Side-chain swaps in a minibinder against an Actinomycetes DUF1876 protein

The starting design is an 89-residue minibinder that lays its strands and loops across the strands and helices of a DUF1876 domain-containing protein from Actinomycetes. All structures and effects on binding described here are computed predictions, not laboratory measurements.

Target sequence, possibly one domain of the protein: MSSHEKKWSVDIVIDEHDSEEGGSRTRAEARLRTQDTTSLVGVGMARRNPHDTEIPEIGDELATARALADLAHQLIETTVADLEAATRKTVHLDA

Starting binder sequence: GPLIIEGNKEEILERVKDNPEVYRAAEEAIRRIEEWVRENAPDDYRIEELVLVVQSARGRRKVSVAALIASEEASISESVQVNVYIPLN

This is the structural model for those sequences.
């Protein structure tokens, strides 16, 4: 019986931009790094109306959540693409 | 790394005009976003910002466009995203 561990990391980079009208816009990037050469970036954005300025970090939270969701969807899409490629190659070689 | 560009439709397309495959994918993604907003968003909602992301993985190039959609009265923006994949040469 054997097992081994792989380590992946996700770095969150947040860029906030205030508008002249007092609202704010946030972009988050979720940067995945694996131990092989895989590198994916999910991106999410959020804007808060200037009339609702009582909690500034809500924009950061929402943008980050959207970036993480985008990254997760990209991982699923990558898996589907890999399976479709393998299936075509397997079917072609068997013919 | 990935190419990440913020702006409106014209600014984004100008930034990628020298790459016809990316240009066409971005234009298609934006068109689908505009159609989605017309069909699904309240009449006073507008696209406030677009972000283009171009990245490569597993022998494919992914062109993603995300839109912030809001009205002047909205407390929090909505977001919609369209992805288009291009085979690498």
């Amino acid at each position: 019986m054997s097992s081994h561990e792989k380590k992946w990391s996700v770095d969150i980079v947040i860029d906030e931009h205030d508008s002249e009208e007092g609202g704010s816009r946030t972009r988050a990037e979720a940067r995945l790094r694996t131990q092989d050469t895989t590198s994916l970036v999910g991106v999410g954005m959020a804007r808060r109306n200037p009339h609702d300025t009582e909690i500034p970090e809500i924009g950061d939270e929402l943008a980050t959540a959207r970036a993480l969701a985008d990254l997760a969807h990209q991982l699923i899409e990558t898996t589907v693409a890999d399976l479709e490629a393998a299936t075509r190659k397997t079917v072609h070689l068997d013919a | 790394g990935p190419l990440i560009i913020e702006g409106n439709k014209e600014e984004i397309l100008e930034r990628v005009k020298d790459n016809p495959e990316v240009y066409r994918a971005a234009e298609e993604a934006i068109r689908r976003i505009e159609e989605w907003v017309r069909e699904n968003a309240p009449d006073d909602y507008r696209i406030e910002e677009l972000v283009l992301v171009v990245q490569s993985a597993r022998g494919r190039r992914k062109v993603s466009v995300a839109a912030l959609i809001a009205s002047e009265e909205a407390s929090i923006s909505e977001s919609v995203q369209v992805n288009v994949y291009i085979p690498l040469n």

The binder's first two strands meet target strand residues, including Arg27, Val41, Val43 and Met45. A binder loop hydrogen-bonds through its backbone to target Arg47 and Asn49, while other binder side chains reach target Asp70, Gln74, Glu77 and Asp82 on a helix. Each round alters the best design so far and is compared with it.

1. E6D is predicted to be neutral and is not kept. In the binder's first strand, Glu6 rests against target Arg27 and forms a salt bridge with it. The shorter Asp loses the packing but retains the bridge, which appears sufficient.

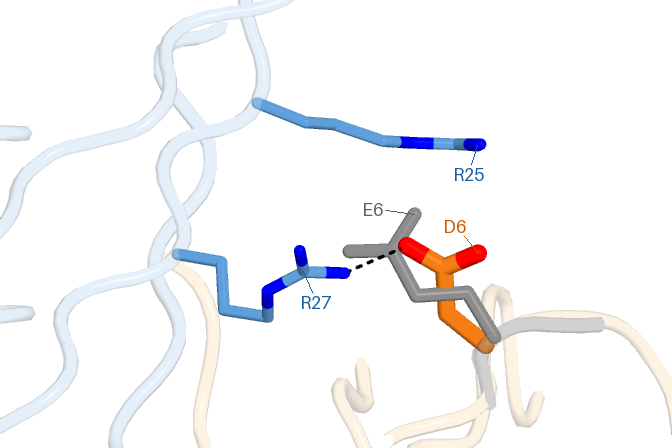
E6D near target Arg25 and Arg27, with the old side chain gray, the new one orange and target residues blue. These views use one predicted model apiece and draw its polar contacts as dashes; the discussion ignores those that don't recur across predictions.

2. V51D+L68P is computed to be strongly unfavorable, leaving no reliable placement for the binder. Both original strand residues lie against target Met45. Asp puts a charge on that nonpolar patch, and Pro removes a backbone hydrogen-bond donor from a strand; either could be responsible.

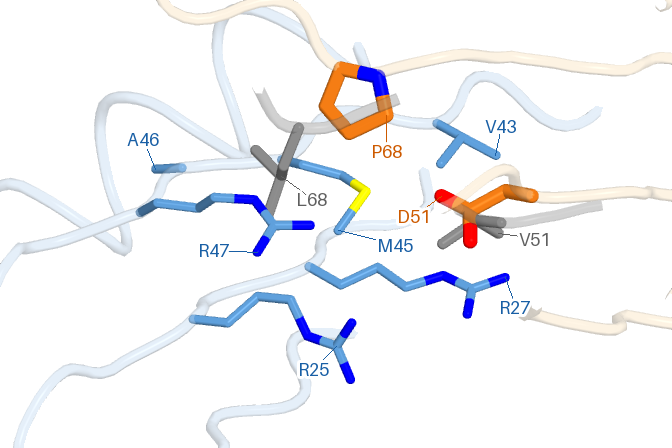
V51D+L68P with target Arg27, Met45 and Ala46.

3. E6R+A74G is predicted to impair binding, and the binder's position becomes uncertain. Arg6 may repel target Arg27. Gly could still make Ala74's backbone hydrogen bond to target Asn49, but may loosen the binder loop.

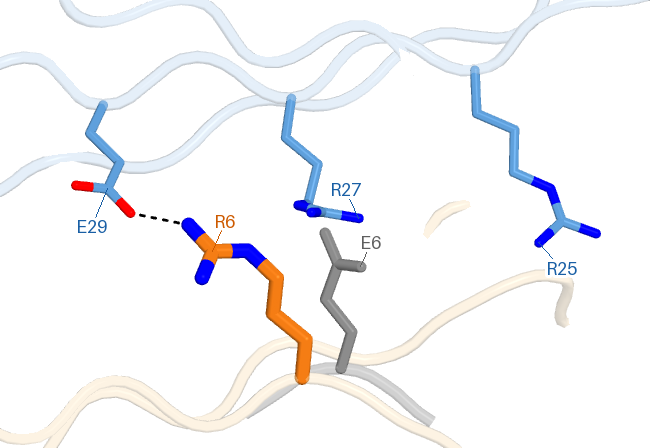
E6R with target Arg25, Arg27 and Glu29.

4. E6K+V53A is predicted to be deleterious, again without a dependable bound arrangement. Ala shortens the strand side chain that covers target Val43. Repulsion between target Arg27 and a positive residue at binder position 6 would fit this round and the previous one, though neither isolates it.

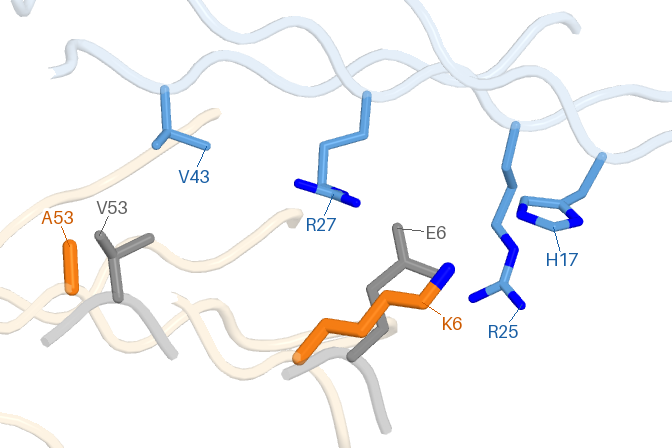
E6K+V53A with target Arg27 and Val43.

5. S56T+R58S is predicted to be harmless but is not adopted. Neither Ser nor Thr at binder position 56 steadily engages the target. In the adjoining loop, Arg58 contacts target Thr38 and Thr78 and forms a salt bridge with Asp82. Ser keeps only a hydrogen bond to that aspartate, which may be enough.

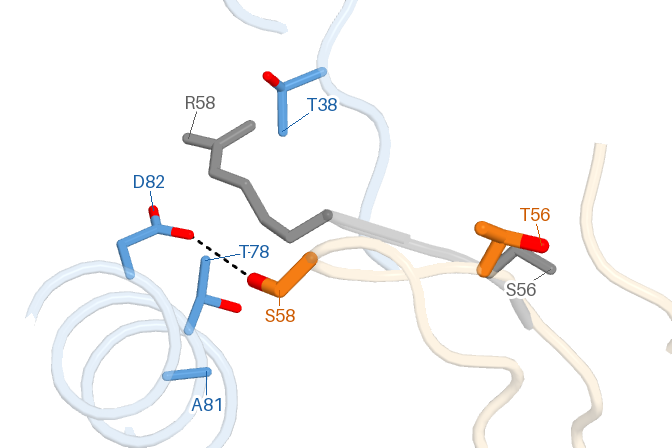
S56T+R58S with target Thr38, Thr78 and Asp82.

6. V53F+I76W is predicted to be neutral and is set aside. Phe53 retains target Val43 and reaches Asp70. Binder Ile76 only grazes the target, whereas Trp spreads across target Ala46, Arg47, Arg48, Ile58, Gly59 and Leu62. Packing lost at binder Val51, Arg58 and Leu68 may offset these gains.

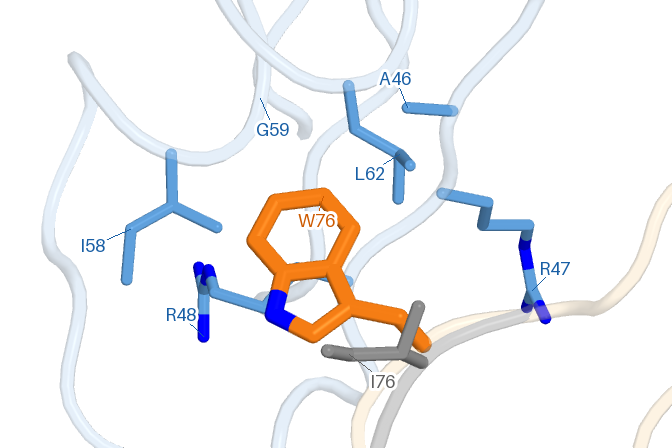
I76W with target Arg47, Ile58 and Leu62.

7. For A67G, the predicted effect is neutral, and the starting design stays. Ala and Gly at this third-strand position both only brush target Met45, so the methyl group seems to contribute little.

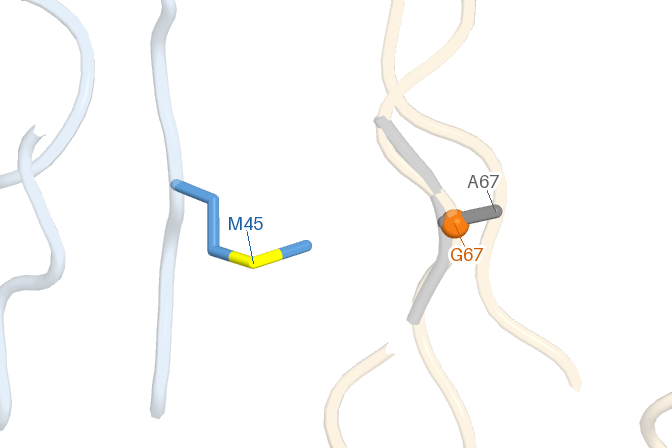
A67G beside target Met45.

8. A66K+P87R is predicted to improve binding and becomes the best design so far. In the binder's third strand, Ala66 scarcely reaches target Met45; Lys lays its hydrocarbon stem against target Val43 and pairs its charge with Asp70, which loses its hydrogen bond to binder Gln81. Neither Pro87 nor Arg87 makes a steady contact here. The contacts point to Lys66, but replacing a strand proline could also help.

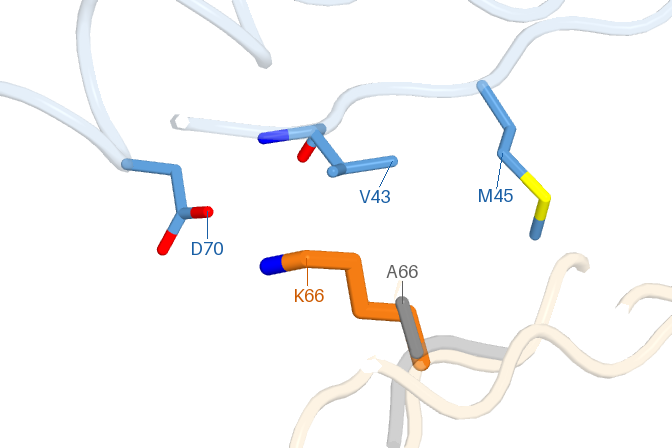
A66K with target Val43, Met45 and Asp70.

9. R58N+A67G is computed to be unfavorable. Asn58 touches target Ala81 but gives up Thr78 and the salt bridge to Asp82, while Gly67 leaves target Met45. Since A67G alone was neutral in the starting design, losing the Asp82 link is the likelier cause.

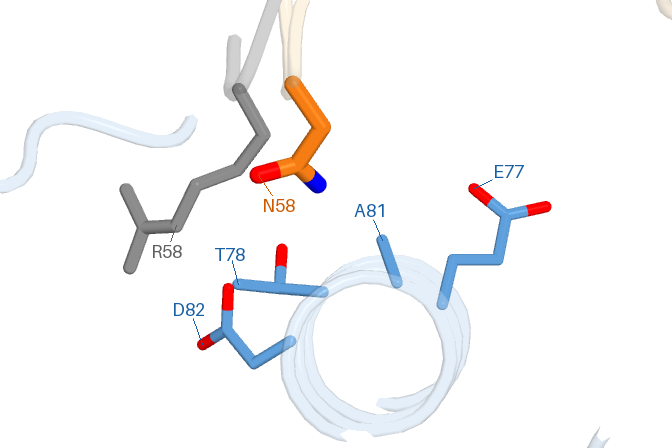
R58N with target Thr78, Ala81 and Asp82.

10. R58E+K66R is predicted to be severely deleterious. Arg66 preserves the contacts with target Val43 and Asp70 and adds a hydrogen bond to the Val43 backbone. Glu58 has no lasting contact. Repulsion from target Asp82 is a plausible cause, although the swaps are not separated.

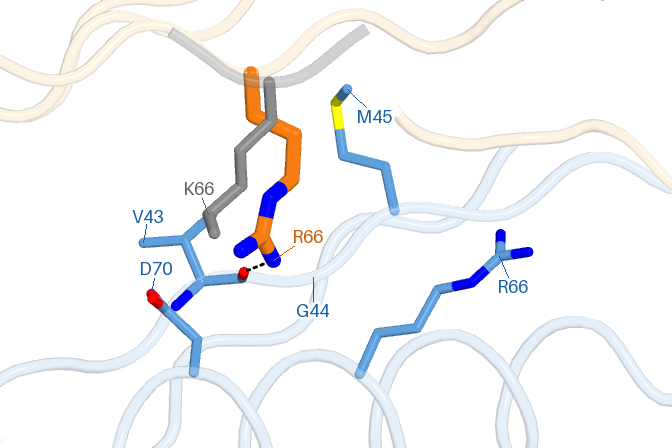
K66R with target Val43, Gly44 and Asp70.

11. Q55F+A70E is predicted to be harmful. In the binder's second strand, Gln55 hydrogen-bonds to target Gln74 and the Val41 backbone; Phe can do neither and leans on target Leu40. Glu70 turns a marginal contact with target Arg47 into a salt bridge, but binder Ser71 and Ala74 lose their backbone bonds to that arginine. Either swap could carry the cost.

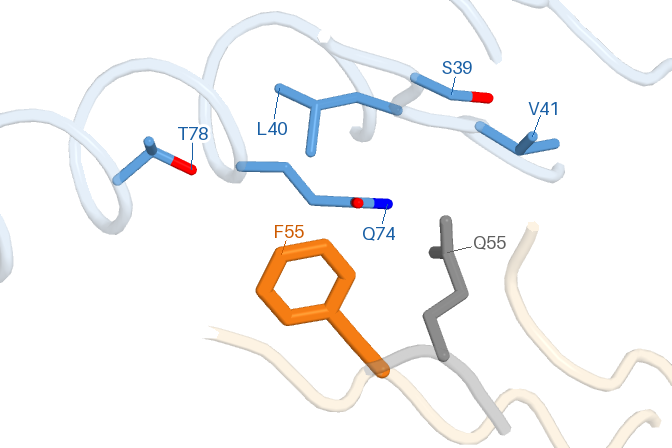
Q55F with target Leu40, Val41 and Gln74.

12. S56N+R58W is predicted to impair binding. Binder position 56 remains unengaged. Trp58 covers target Leu40, Thr78 and Ala81 but abandons Asp82, suggesting that bulk does not replace that polar link.

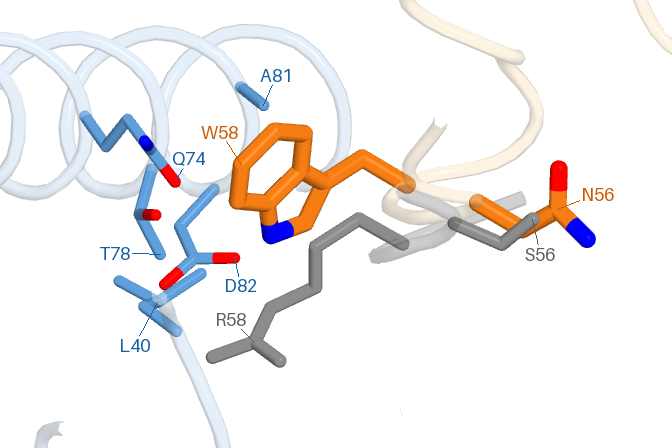
S56N+R58W with target Leu40, Thr78, Ala81 and Asp82.

13. L68F is computed to be unfavorable. The ring retains this strand position's contacts with target Met45 and Ala46 and adds Arg47. However, the binder shifts: despite gains elsewhere, Val53 leaves target Val43, and Ser71 and Glu72 lose backbone bonds to target Arg47 and Asn49. Phe may be too bulky to let the loop seat.

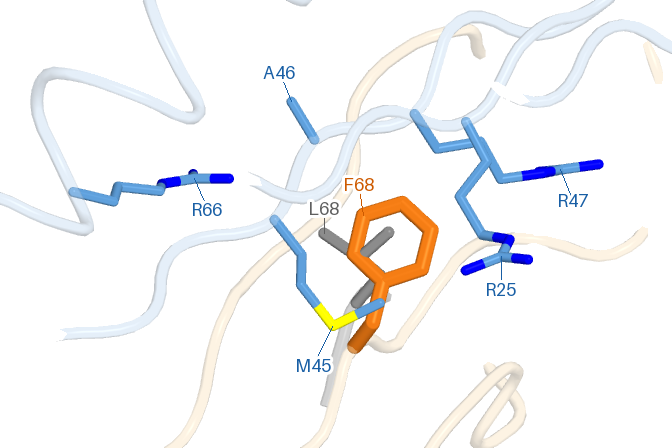
L68F with target Met45, Ala46 and Arg47.

14. D43S is predicted to be neutral and is not carried forward. This binder loop position has no stable target contact with either side chain, though binder Arg58 regains its hydrogen bond to target Thr38.

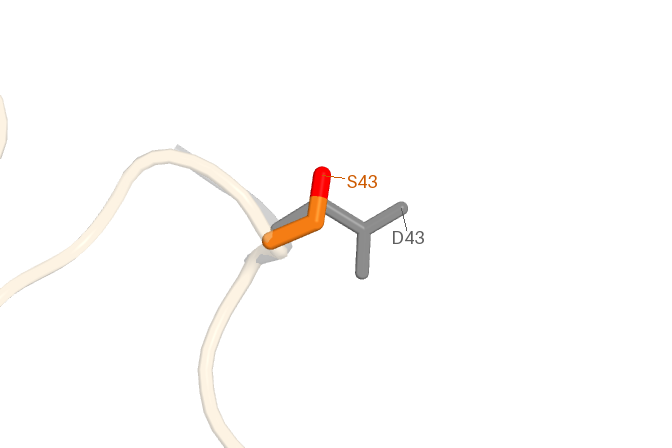
D43S, with no target residue close enough to be drawn.

15. K62L is predicted to be highly beneficial and becomes the best design so far. In the third strand, Lys62 forms a salt bridge with target Glu77, whereas Leu only skims target Gln74. The binder shifts, bringing its Gln55 against target Leu40 and its Arg60 against target Ala81, with a hydrogen bond to that residue's backbone. Binder Ile4 and Val53 lose packing, but Glu6 escapes the like charge of target Asp15. Leucine's own contact does not explain the gain, which may come from this reseating.

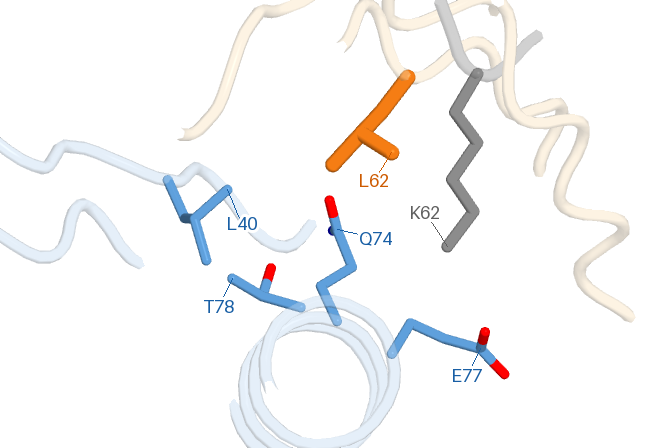
K62L with target Gln74, Glu77 and Thr78.

16. Q55L is predicted to be very harmful. Leu sits against target Leu40 and Val41 but cannot hydrogen-bond to Gln74 or the Val41 backbone, and binder Arg60 loses its bond to target Ala81. As with Phe, the missing amide is the likely problem, and here the swap stands alone.

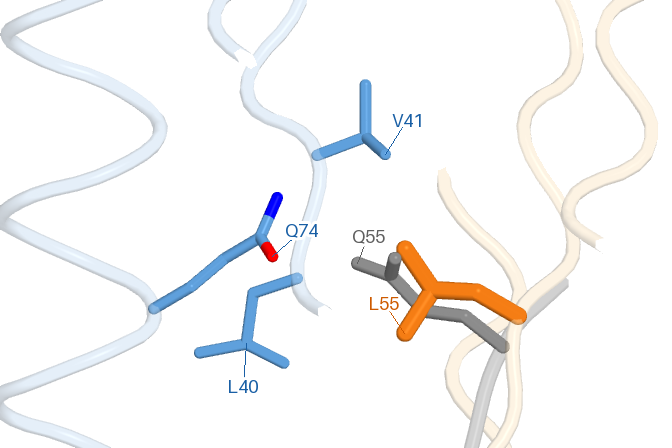
Q55L with target Leu40, Val41 and Gln74.

17. E49L+I76A is predicted to be neutral and is not kept. In the second strand, Leu49 trades a salt bridge with target Arg25 for packing and retains Met45. Binder Ile76 now nestles against target Arg47, Arg48, Ile58 and Leu62; Ala gives this up, and its backbone bonds to target Arg47 and Glu54 in place of Asp52, perhaps compensating.

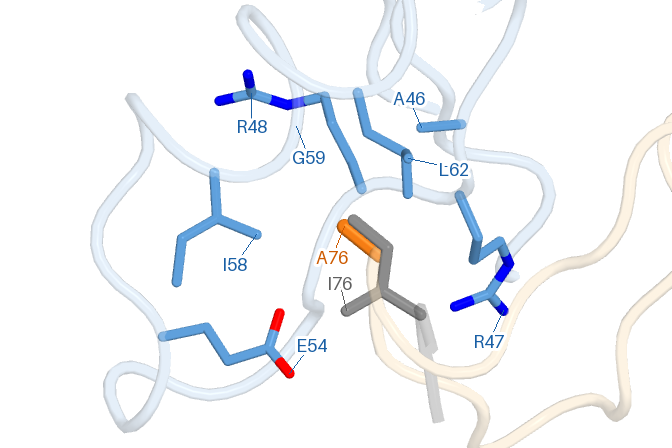
I76A with target Arg47, Glu54, Ile58 and Leu62.

18. E48F+R60L is computed to be strongly unfavorable. Both strand positions trade salt bridges for packing. Phe48 touches target Arg47 without pairing with its charge, and Leu60 meets target Thr78 and Ala81 but loses Asp82 and the bond to the Ala81 backbone. Binder Ile76 also loses target Arg47 and Asp52. Neither swap can be blamed alone.

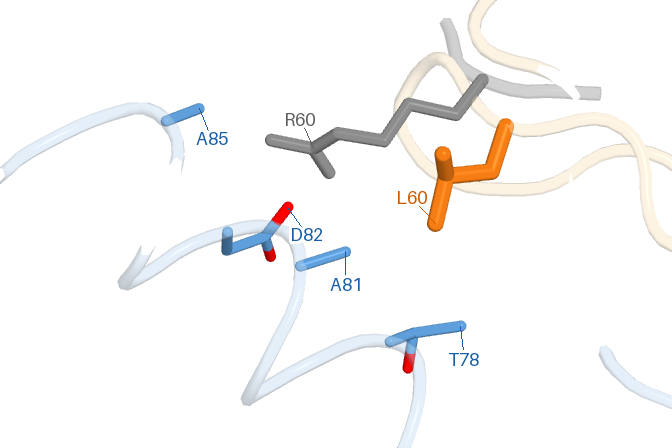
R60L with target Thr78, Ala81 and Asp82.

The overall best design, from round 15, carries K62L+A66K+P87R. It is predicted to bind far better than the start, with a confidently modelled interface in which binder Arg87 now reaches target Ala81 and Glu84.

Final binder sequence: GPLIIEGNKEEILERVKDNPEVYRAAEEAIRRIEEWVRENAPDDYRIEELVLVVQSARGRRLVSVKALIASEEASISESVQVNVYIRLN

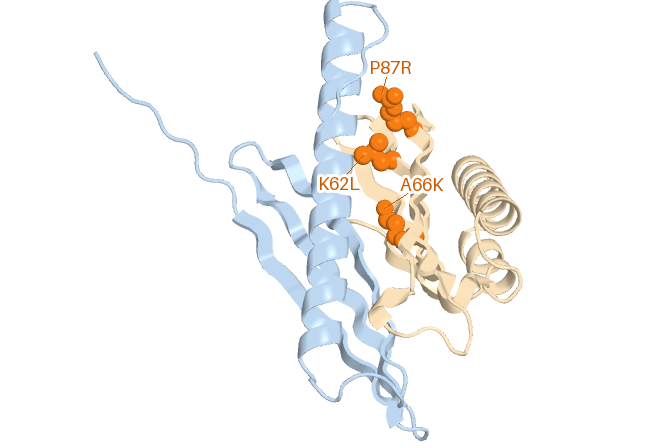
The final complex, with the target pale blue, the binder pale orange and side chains that differ from the start as orange spheres.

Against this target, the predictions favor an amide at binder position 55, bridging target Gln74 and the Val41 backbone, and Leu over Lys at position 62, even at the price of a salt bridge. They favor positive binder side chains facing the acidic helix, with Lys66 at target Asp70, Arg58 and Arg60 at Asp82, and Arg87 at Glu84. Acidic binder residues at positions 6 and 48 suit target Arg27 and Arg47. Much of this charge evidence comes from paired swaps.

The predictions also favor modest nonpolar residues, binder Val51 and Leu68, over target Met45, and a binder loop whose backbone stays bonded to target Arg47 and Asn49. Binder positions 43, 49, 67 and 76 appear more tolerant. They disfavor hydrophobic replacements for Gln55 and an aromatic ring at position 68. Less certainly, they disfavor like charges opposite target Arg27 or Asp82, losing the polar link from position 58 to Asp82, stripping the charges from positions 48 and 60, and Asp or Pro in the strands over target Met45.